Student: The target is the sHSP domain of the mitochondrial 26.5 kDa heat shock protein from Arabidopsis thaliana.

Target sequence: IFDNFNVNPFQLMGQVKEQDDCYKLRYEVPGLTKEDVKITVNDGILTIKGDHKAEEEKGSPEEDEYWSSKSYGYYNTSLSLPDDAKVEDIKAELKNGVLNLVIPRTEKPKKNVQEISVE

Starting nanobody, numbered sequentially along the chain: EVQLVESGGGLVKPGGSLRLSCAASGFTISKYRMAWFRQAPGKEREFVSAIGRKGGTLYADSVKGRFTISRDNAKNSLYLQMNSLRAEDTAVYYCAATDRALVFLQDPNSWDYWGQGTLVTVSS

The two are predicted to dock like this:
């Protein structure tokens, strides 16, 4: 039995788009399913972890050529969220190897402008 | 003028400890995100640890449990306590700061201000 073990911590480099009402993040995560990905927010830091394990087995134990192997990939990336991020409303979708996050923004304080009448 | 000045590097045996300091001037660190990065010879600059404006911390997996980031707002200084040092921790350590709204913490390009670095060598 041969076990192949490859530990490569990868940093995911996201694409970010800032819009008036949200931030959109896009990460390419080929080979991961939604069960492989964990997204957490702690103290204003959003962390994306992806853990993908593959086990291969060839033959059966009763055959002359039986073996097994393990391999896995690991992703760990973090970003510091803006102060106006609505953490409780963050939505994430993993589709076709692309992880998309939408981070809604709070309403910005309005400037108070008064017009003074001329008499 | 914004300045970051690292100190506290040196030669230490494996298993030893060092405390790095980063003195900031020209801005108030409490309004900034702060980080430590390191660069070993022939390697790209890599993330070590970060601390947010409100005290949230992040550590690279390779240093978690061994390194502790902290800051002292009264002294306008950032610290890195490094314990259980290993040969692979040998690098020039850099202090970094940014006031950007959204920061990819592990990306050096997300950080606007950098110190000159302090060398840490872990060797017998």
């Amino acid at each position: 039995i041969f076990d192949n073990f490859n530990v490569n911590p990868f940093q995911l480099m996201g694409q970010v788009k800032e819009q008036d009402d949200c931030y959109k993040l896009r990460y390419e995560v080929p080979g991961l399913t939604k069960e492989d990905v964990k997204i957490t927010v702690n103290d204003g830091i959003l962390t994306i972890k992806g853990d993908h394990k593959a086990e291969e087995e060839k033959g059966s134990p009763e055959e002359d050529e039986y073996w097994s192997s393990k391999s896995y990939g690991y992703y760990n990336t973090s970003l510091s969220l803006p102060d106006d991020a609505k953490v409780e409303d963050i939505k994430a979708e993993l589709k076709n190897g692309v992880l998309n996050l939408v981070i809604p923004r709070t309403e910005k304080p309005k400037k108070n402008v008064q017009e003074i009448s001329v008499e | 003028e914004v300045q970051l000045v690292e100190s506290g590097g040196g030669l230490v045996k494996p298993g030893g400890s060092l405390r790095l300091s980063c003195a900031a001037s020209g801005f108030t660190i409490s309004k900034y995100r702060m980080a430590w990065f390191r660069q070993a010879p022939g390697k790209e600059r890599e993330f070590v640890s970060a601390i947010g404006r409100k005290g949230g911390t992040l550590y690279a997996d390779s240093v978690k449990g061994r390194f502790t980031i902290s800051r002292d707002n009264a002294k306008n200084s950032l610290y890195l306590q490094m314990n259980s040092l290993r040969a692979e921790d040998t690098a020039v350590y850099y202090c970094a700061a940014t006031d950007r709204a959204l920061v990819f913490l592990q990306d050096p390009n997300s950080w606007d201000y950098w110190g000159q670095g302090t060398l840490v060598t872990v060797s017998s």

Tutor: All structures and binding effects we discuss are predicted by computation, not measured in a laboratory.

Student: What does A101D+Q106D+P108E do to the binder?

Tutor: Predicted affinity is far lower. Originally, binder Ala101 rests against target Pro82, binder Gln106 lies along target Thr77 and Ser78 and hydrogen-bonds to the latter's backbone, and binder Pro108 has no steady contact. The more acidic design cannot be placed reliably, and no single substitution can be blamed.

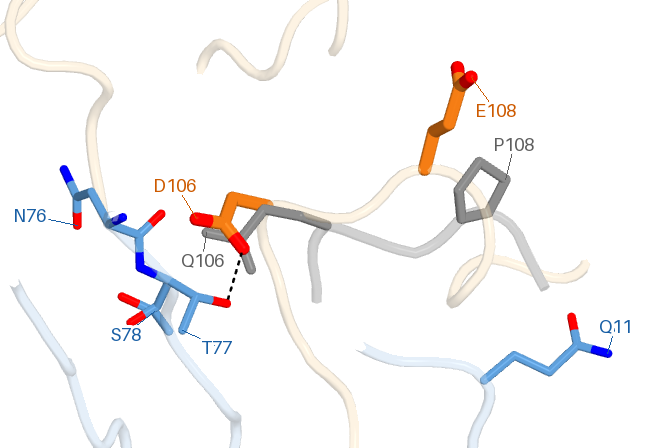
Q106D and P108E are shown with target Gln11, Asn76, Thr77 and Ser78, with old side chains gray, new ones orange and target residues blue. In every panel, a dashed line is a polar contact in that particular model; some don't hold up in repeat predictions, and the text doesn't count them.

Student: What about G56D+L102T+Q106L?

Tutor: It is expected to hurt badly. No dependable binding arrangement emerges. Binder Leu102 normally sits among target Val16, Tyr23, Leu79 and Pro82, a hydrophobic patch that threonine may fill poorly. Leucine at binder position 106 also cannot make glutamine's side-chain hydrogen bond.

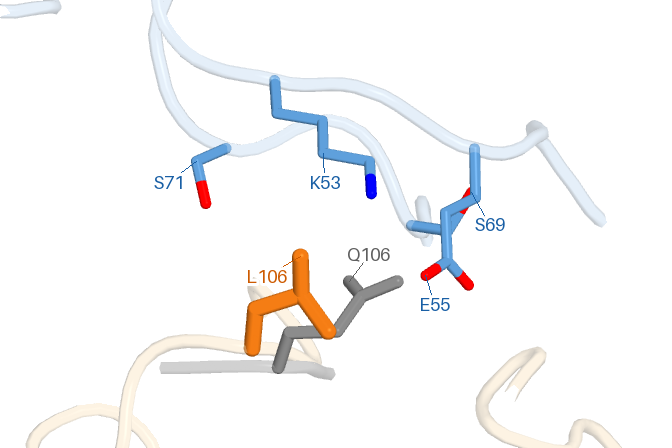
Q106L is shown with target Lys53, Glu55, Ser69 and Ser71, the old binder overlaid on the new pose.

Student: And T57I?

Tutor: This is computed to be favorable and becomes the running best. Both threonine and isoleucine only graze target Ile45, so the contacts do not explain the gain.

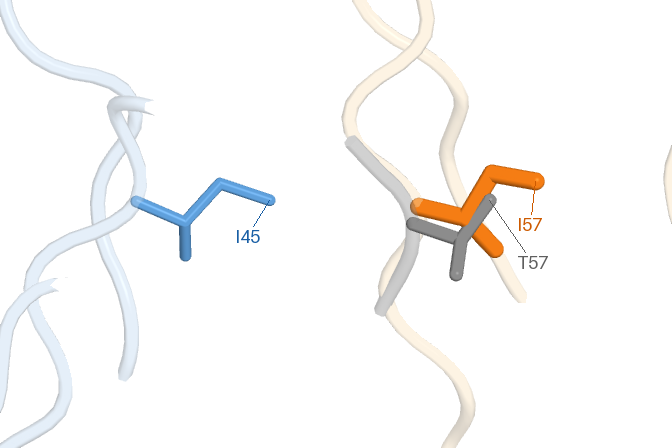
T57I is shown beside target Ile45.

Student: How does R33N+L102F+Q106D compare with that?

Tutor: The modelled interaction gets weaker. Binder Asn33 keeps arginine's hydrogen bond to target Ser80 but not the one to the target's Leu81 backbone. Binder Phe102 adds packing against that leucine, while binder Asp106 gives up glutamine's hold on target Thr77 and Ser78. The losses may outweigh the added packing.

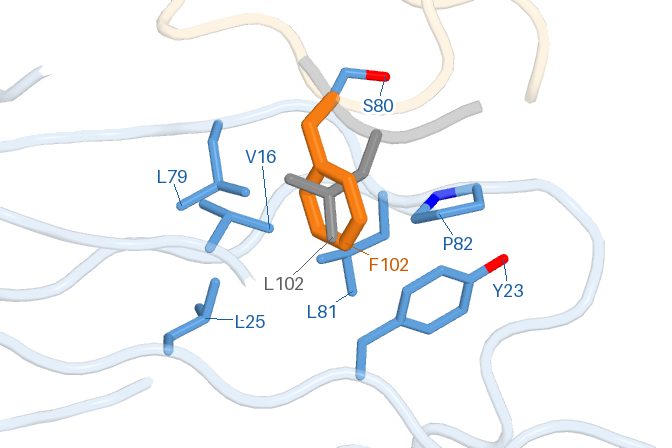
L102F is shown among target Val16, Tyr23, Leu25 and Leu79 through Pro82.

Student: What happens with L102F+F104K+L105Y?

Tutor: Predicted affinity is about the same, so the running best stands. Binder Lys104 trades much of phenylalanine's hydrophobic contact for a salt bridge to target Asp3 and contact with target Asn4. Binder Phe102 gains hydrogen bonding to target Ser80, and binder Tyr105 keeps leucine's contacts. Gains and losses may cancel.

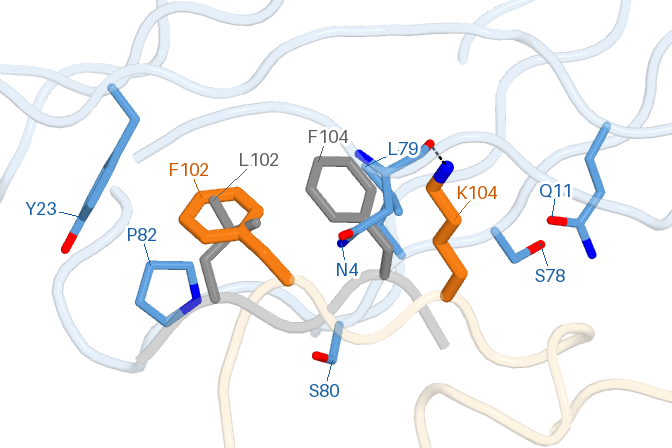
L102F and F104K appear with target Asn4, Tyr23, Leu79, Ser80 and Pro82.

Student: And K54R?

Tutor: The modelled interaction is essentially unchanged, and lysine stays. Arginine forms a salt bridge and a hydrogen bond with target Asp83, which lysine only brushes. Perhaps the cost of removing water from these charges offsets their attraction.

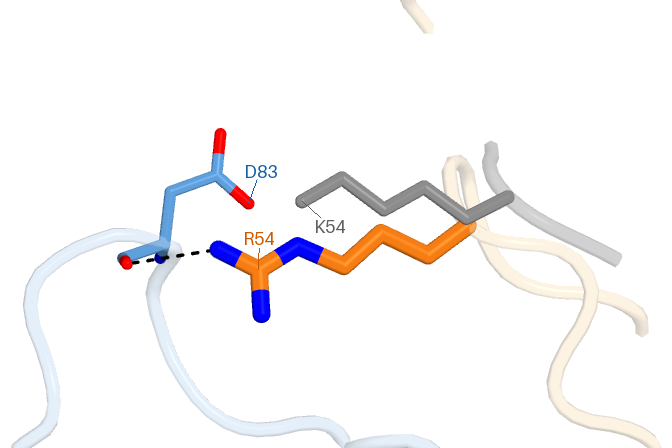
K54R is shown beside target Asp83.

Student: What does Q106D do alone?

Tutor: It is computed to be strongly unfavorable. The binder has no trustworthy placement, so its new contacts are unknown. Aspartate is shorter, charged and lacks a side-chain hydrogen-bond donor, so it may suit the target strand at Thr77 and Ser78 less well than glutamine.

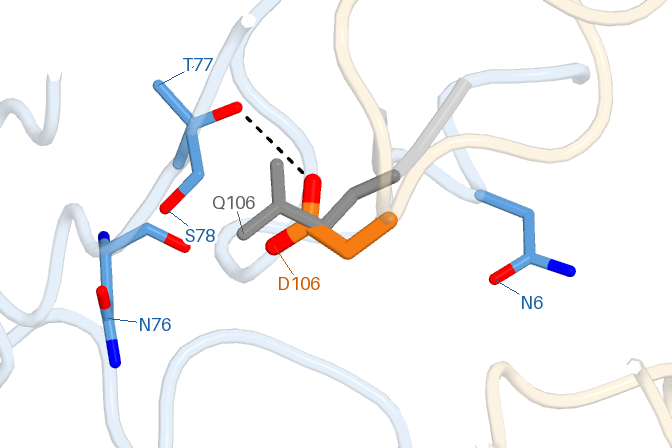
Q106D appears with target Asn6, Asn76, Thr77 and Ser78.

Student: How about G56L+L58N+V103N?

Tutor: Predicted affinity is much lower. Beforehand, binder Gly56 skims target Asp43 and Ile45, binder Leu58 leans on target Ser78, and binder Val103 pairs backbones with target Ser80. Crowding or lost hydrophobic surface could be responsible, but the new arrangement is too uncertain to tell.

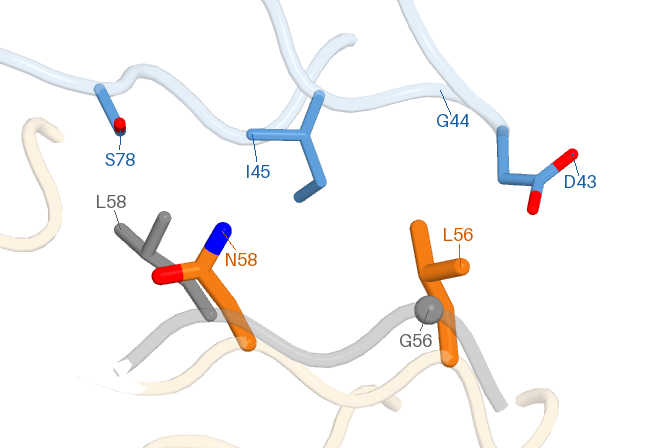
G56L and L58N are shown with target Asp43, Gly44, Ile45 and Ser78.

Student: And L58V+A101D+Q106D?

Tutor: The combination is expected to hurt. Binder Val58 retains contact with target Ser78 and adds target Ile45. However, binder Asp101 loses alanine's packing against target Pro82, and binder Asp106 bonds to target Thr77 while letting go of Ser78. Both sites may prefer uncharged side chains.

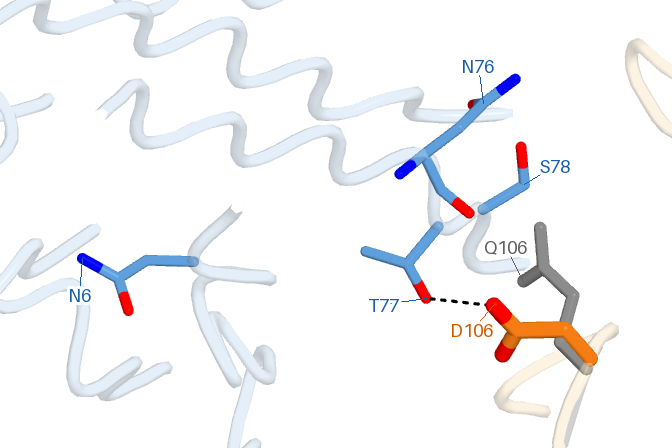
Q106D is drawn near target Asn6, Asn76, Thr77 and Ser78.

Student: What comes of R53Y+A101F+Q106D?

Tutor: The modelled interaction gets far weaker. The design removes binder Arg53, which forms a salt bridge to target Asp83, and enlarges the residue facing target Pro82. It has no reliable placement, but neither does Q106D alone, so we learn little about the other substitutions.

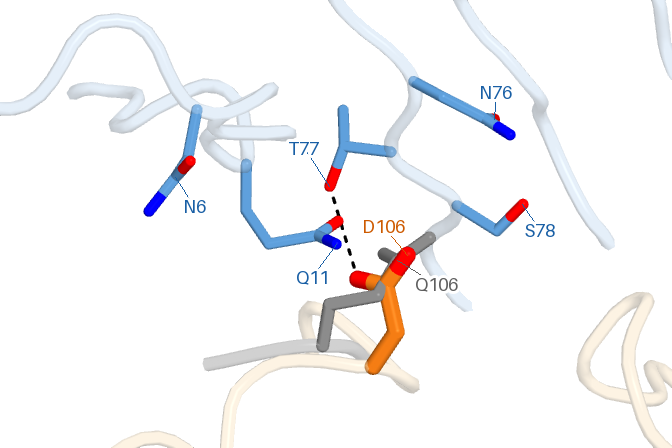
Q106D is shown with target Asn6, Gln11 and Asn76 through Ser78.

Student: What about G52L+I57T+P108E?

Tutor: Predicted affinity is higher, making this the running best. Where glycine has no steady contact, binder Leu52 reaches target Ile45 and Ser80, plausibly filling a gap. The binder's restored Thr57 still only grazes that isoleucine, and its Glu108 has no lasting contact. Leucine is the likeliest contributor, though it is not isolated here.

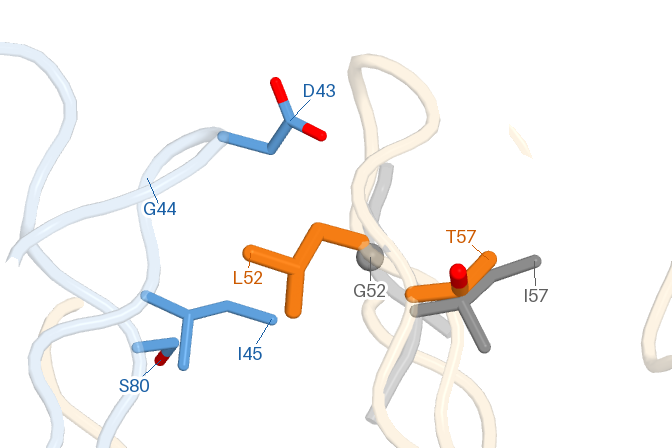
G52L and I57T appear with target Asp43, Gly44, Ile45 and Ser80.

Student: And V103K on that design?

Tutor: It is computed to be roughly neutral and is not kept. Valine's backbone hydrogen bonding to target Ser80 disappears, while the binder's framework picks up contacts with target Ile1, Phe2 and Phe5, which may compensate.

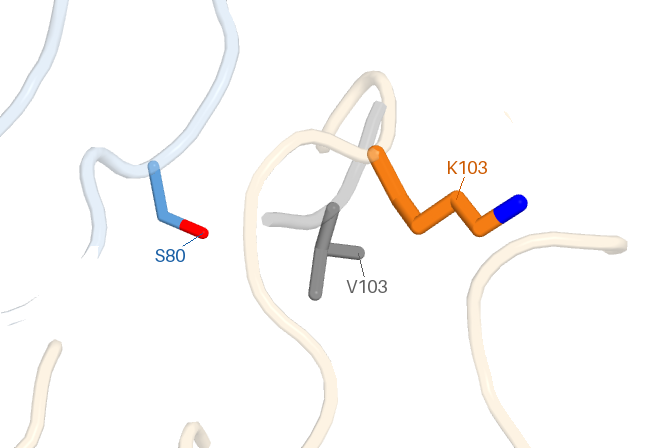
V103K is shown beside target Ser80.

Student: How does R33N+R53Y+W111F fare?

Tutor: It is expected to help and becomes the running best. Binder Tyr53 hydrogen-bonds to target Asp83, and binder Lys54 takes over the salt bridge. Binder Asn33 only brushes target Ser80, where arginine is hydrogen-bonded, and binder position 111 has no steady contact either way. Removing the arginines may ease crowding of positive charges, but individual credit is unclear.

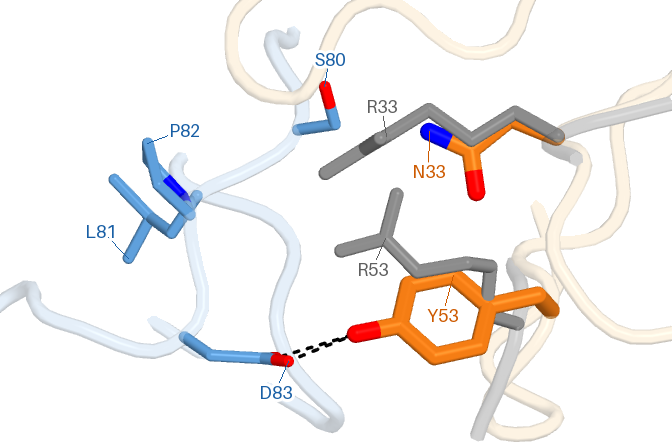
R33N and R53Y are shown with target Ser80 through Asp83.

Student: What does Q106D do in this setting?

Tutor: Predicted affinity is lower. Aspartate hydrogen-bonds to target Thr77 and the Ser78 backbone, yet lacks glutamine's packing against Ser78. This suggests that length or neutrality matters here beyond hydrogen bonding.

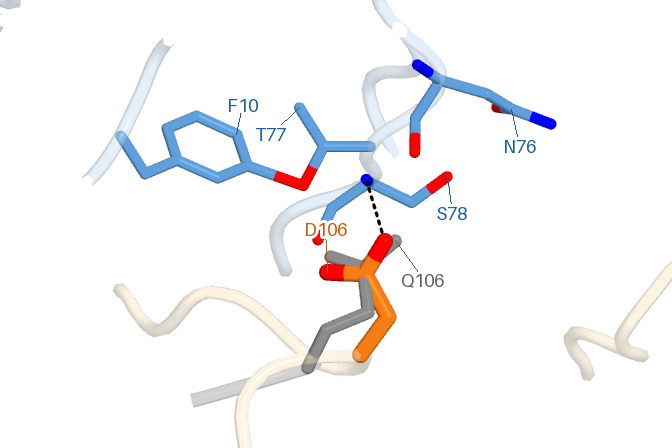
Q106D appears with target Phe10, Asn76, Thr77 and Ser78.

Student: And F104P?

Tutor: The modelled interaction gets stronger, giving a new running best. Phenylalanine touches target Gly14, Val16, Tyr27 and Leu79, whereas proline sits against target Thr77 and Leu79. Backbone pairing with target Ser80 shifts from binder Val103 to binder Leu102. Proline's rigid ring may shape the CDR3 loop to fit along this strand.

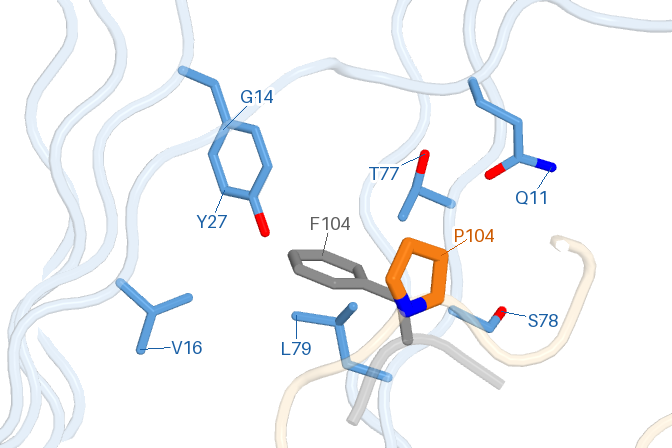
F104P is shown with target Gly14, Val16, Tyr27, Thr77 and Leu79.

Student: What about V103Y?

Tutor: Predicted affinity hardly moves, so valine stays. Either residue only skims target Ser78, Leu79 and Ser80, apparently leaving the larger ring little to do.

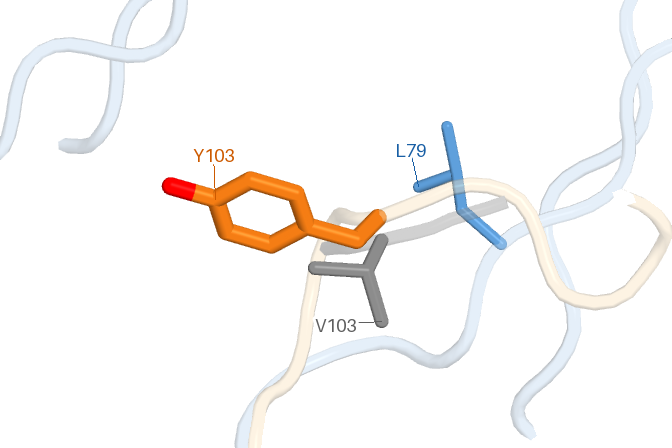
V103Y is shown beside target Leu79.

Student: What if we revert with L52G+P104F+F111W?

Tutor: That is computed to be unfavorable. Binder Gly52 loses leucine's packing against target Gly44, Ile45 and Ser80. Binder Phe104 reaches further across the target than proline, but the binder's Lys54 salt bridge and some of its Gln106 contacts vanish. Broader contact at one position seems not to repay losses elsewhere.

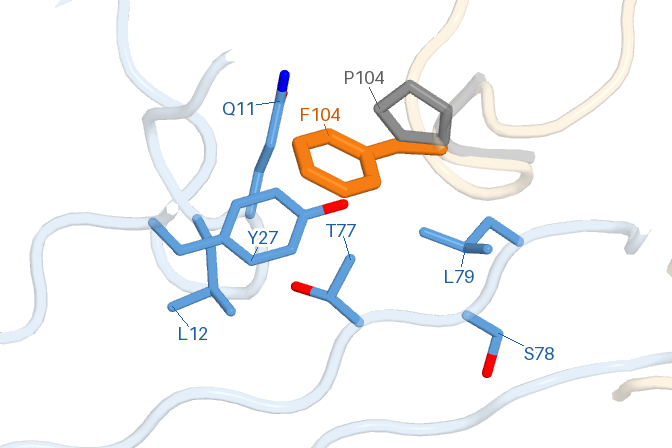
P104F appears with target Gln11, Leu12, Tyr27, Thr77 and Leu79.

Student: And K54N+T57W+A101S?

Tutor: The modelled interaction gets weaker. Neutral binder Asn54 cannot keep lysine's salt bridge to target Asp83, a plausible cause. The other positions change little in their contacts: binder Trp57 only grazes target Ile45, and binder Ser101 still meets target Pro82.

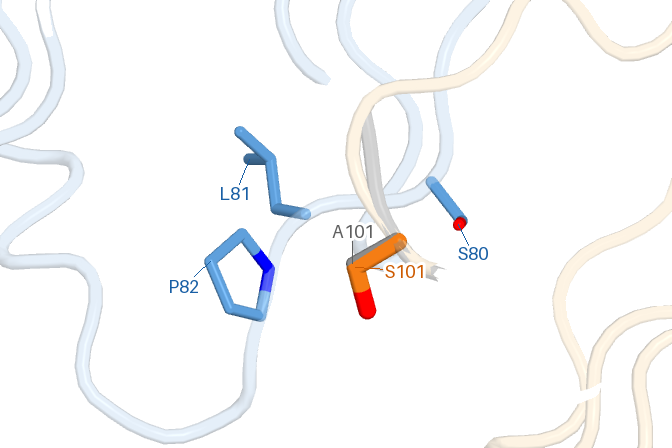
A101S is shown with target Ser80, Leu81 and Pro82.

Student: What does L105Y do alone?

Tutor: It is expected to hurt severely. Binder Leu105 nestles against target Ile45 and Ser78 and pairs backbones with the latter, while the tyrosine design has no credible placement. Since L102F+F104K+L105Y is tolerated in an earlier setting, room for the ring may depend on the surrounding binder residues.

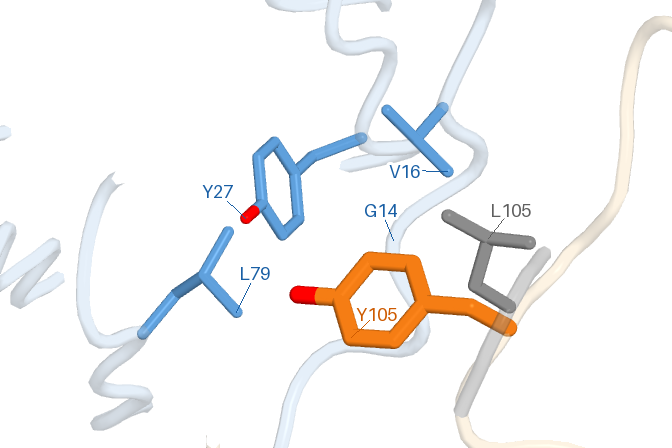
L105Y is shown with target Gly14, Val16, Tyr27 and Leu79, the old binder overlaid on the new pose.

Student: Which design is best overall?

Tutor: The running best reached with F104P, whose predicted affinity is far higher than the starting nanobody's and whose interface is modelled with confidence. It carries R33N+G52L+R53Y+F104P+P108E+W111F.

Final sequence: EVQLVESGGGLVKPGGSLRLSCAASGFTISKYNMAWFRQAPGKEREFVSAILYKGGTLYADSVKGRFTISRDNAKNSLYLQMNSLRAEDTAVYYCAATDRALVPLQDENSFDYWGQGTLVTVSS

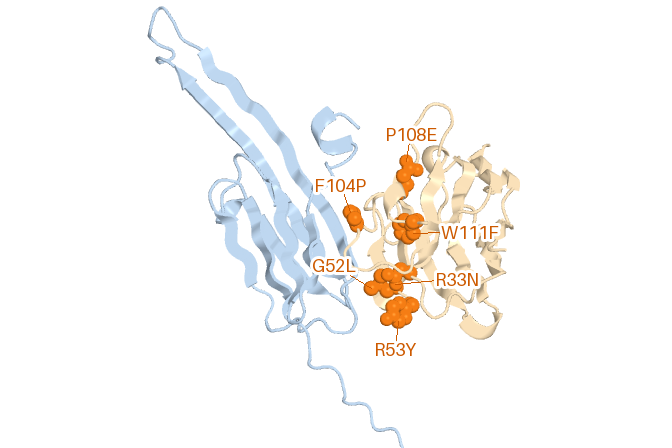
The final complex is shown with the target pale blue, the binder pale orange and side chains that differ from the start as orange spheres.

Student: So what does this target want from a binder?

Tutor: The predictions favor a CDR3 that runs along the target strand from Thr77 to Ser80, pairing backbones through binder Leu102 and Leu105. Their hydrophobic side chains cover the target on either side, the first at Val16, Tyr23, Leu81 and Pro82, the second at Ile45. Around them, the favored binder has a small alanine at 101, a rigid proline at 104 and a long, neutral glutamine at 106.

In CDR2, they favor leucines at binder positions 52 and 58, against target Ile45 and Ser78 respectively, with the binder's hydrogen-bonding Tyr53 and positive Lys54 facing target Asp83. Binder Asn33 adds a hydrogen bond to target Ser80. These preferences rest mainly on combined substitutions, so they are less certain.

Above all, the predictions argue against aspartate at binder position 106. They also disfavor tyrosine at 105 in the proline-containing loop and, more tentatively, stripping hydrophobic bulk from 52 or 102 or removing the positive charge opposite target Asp83.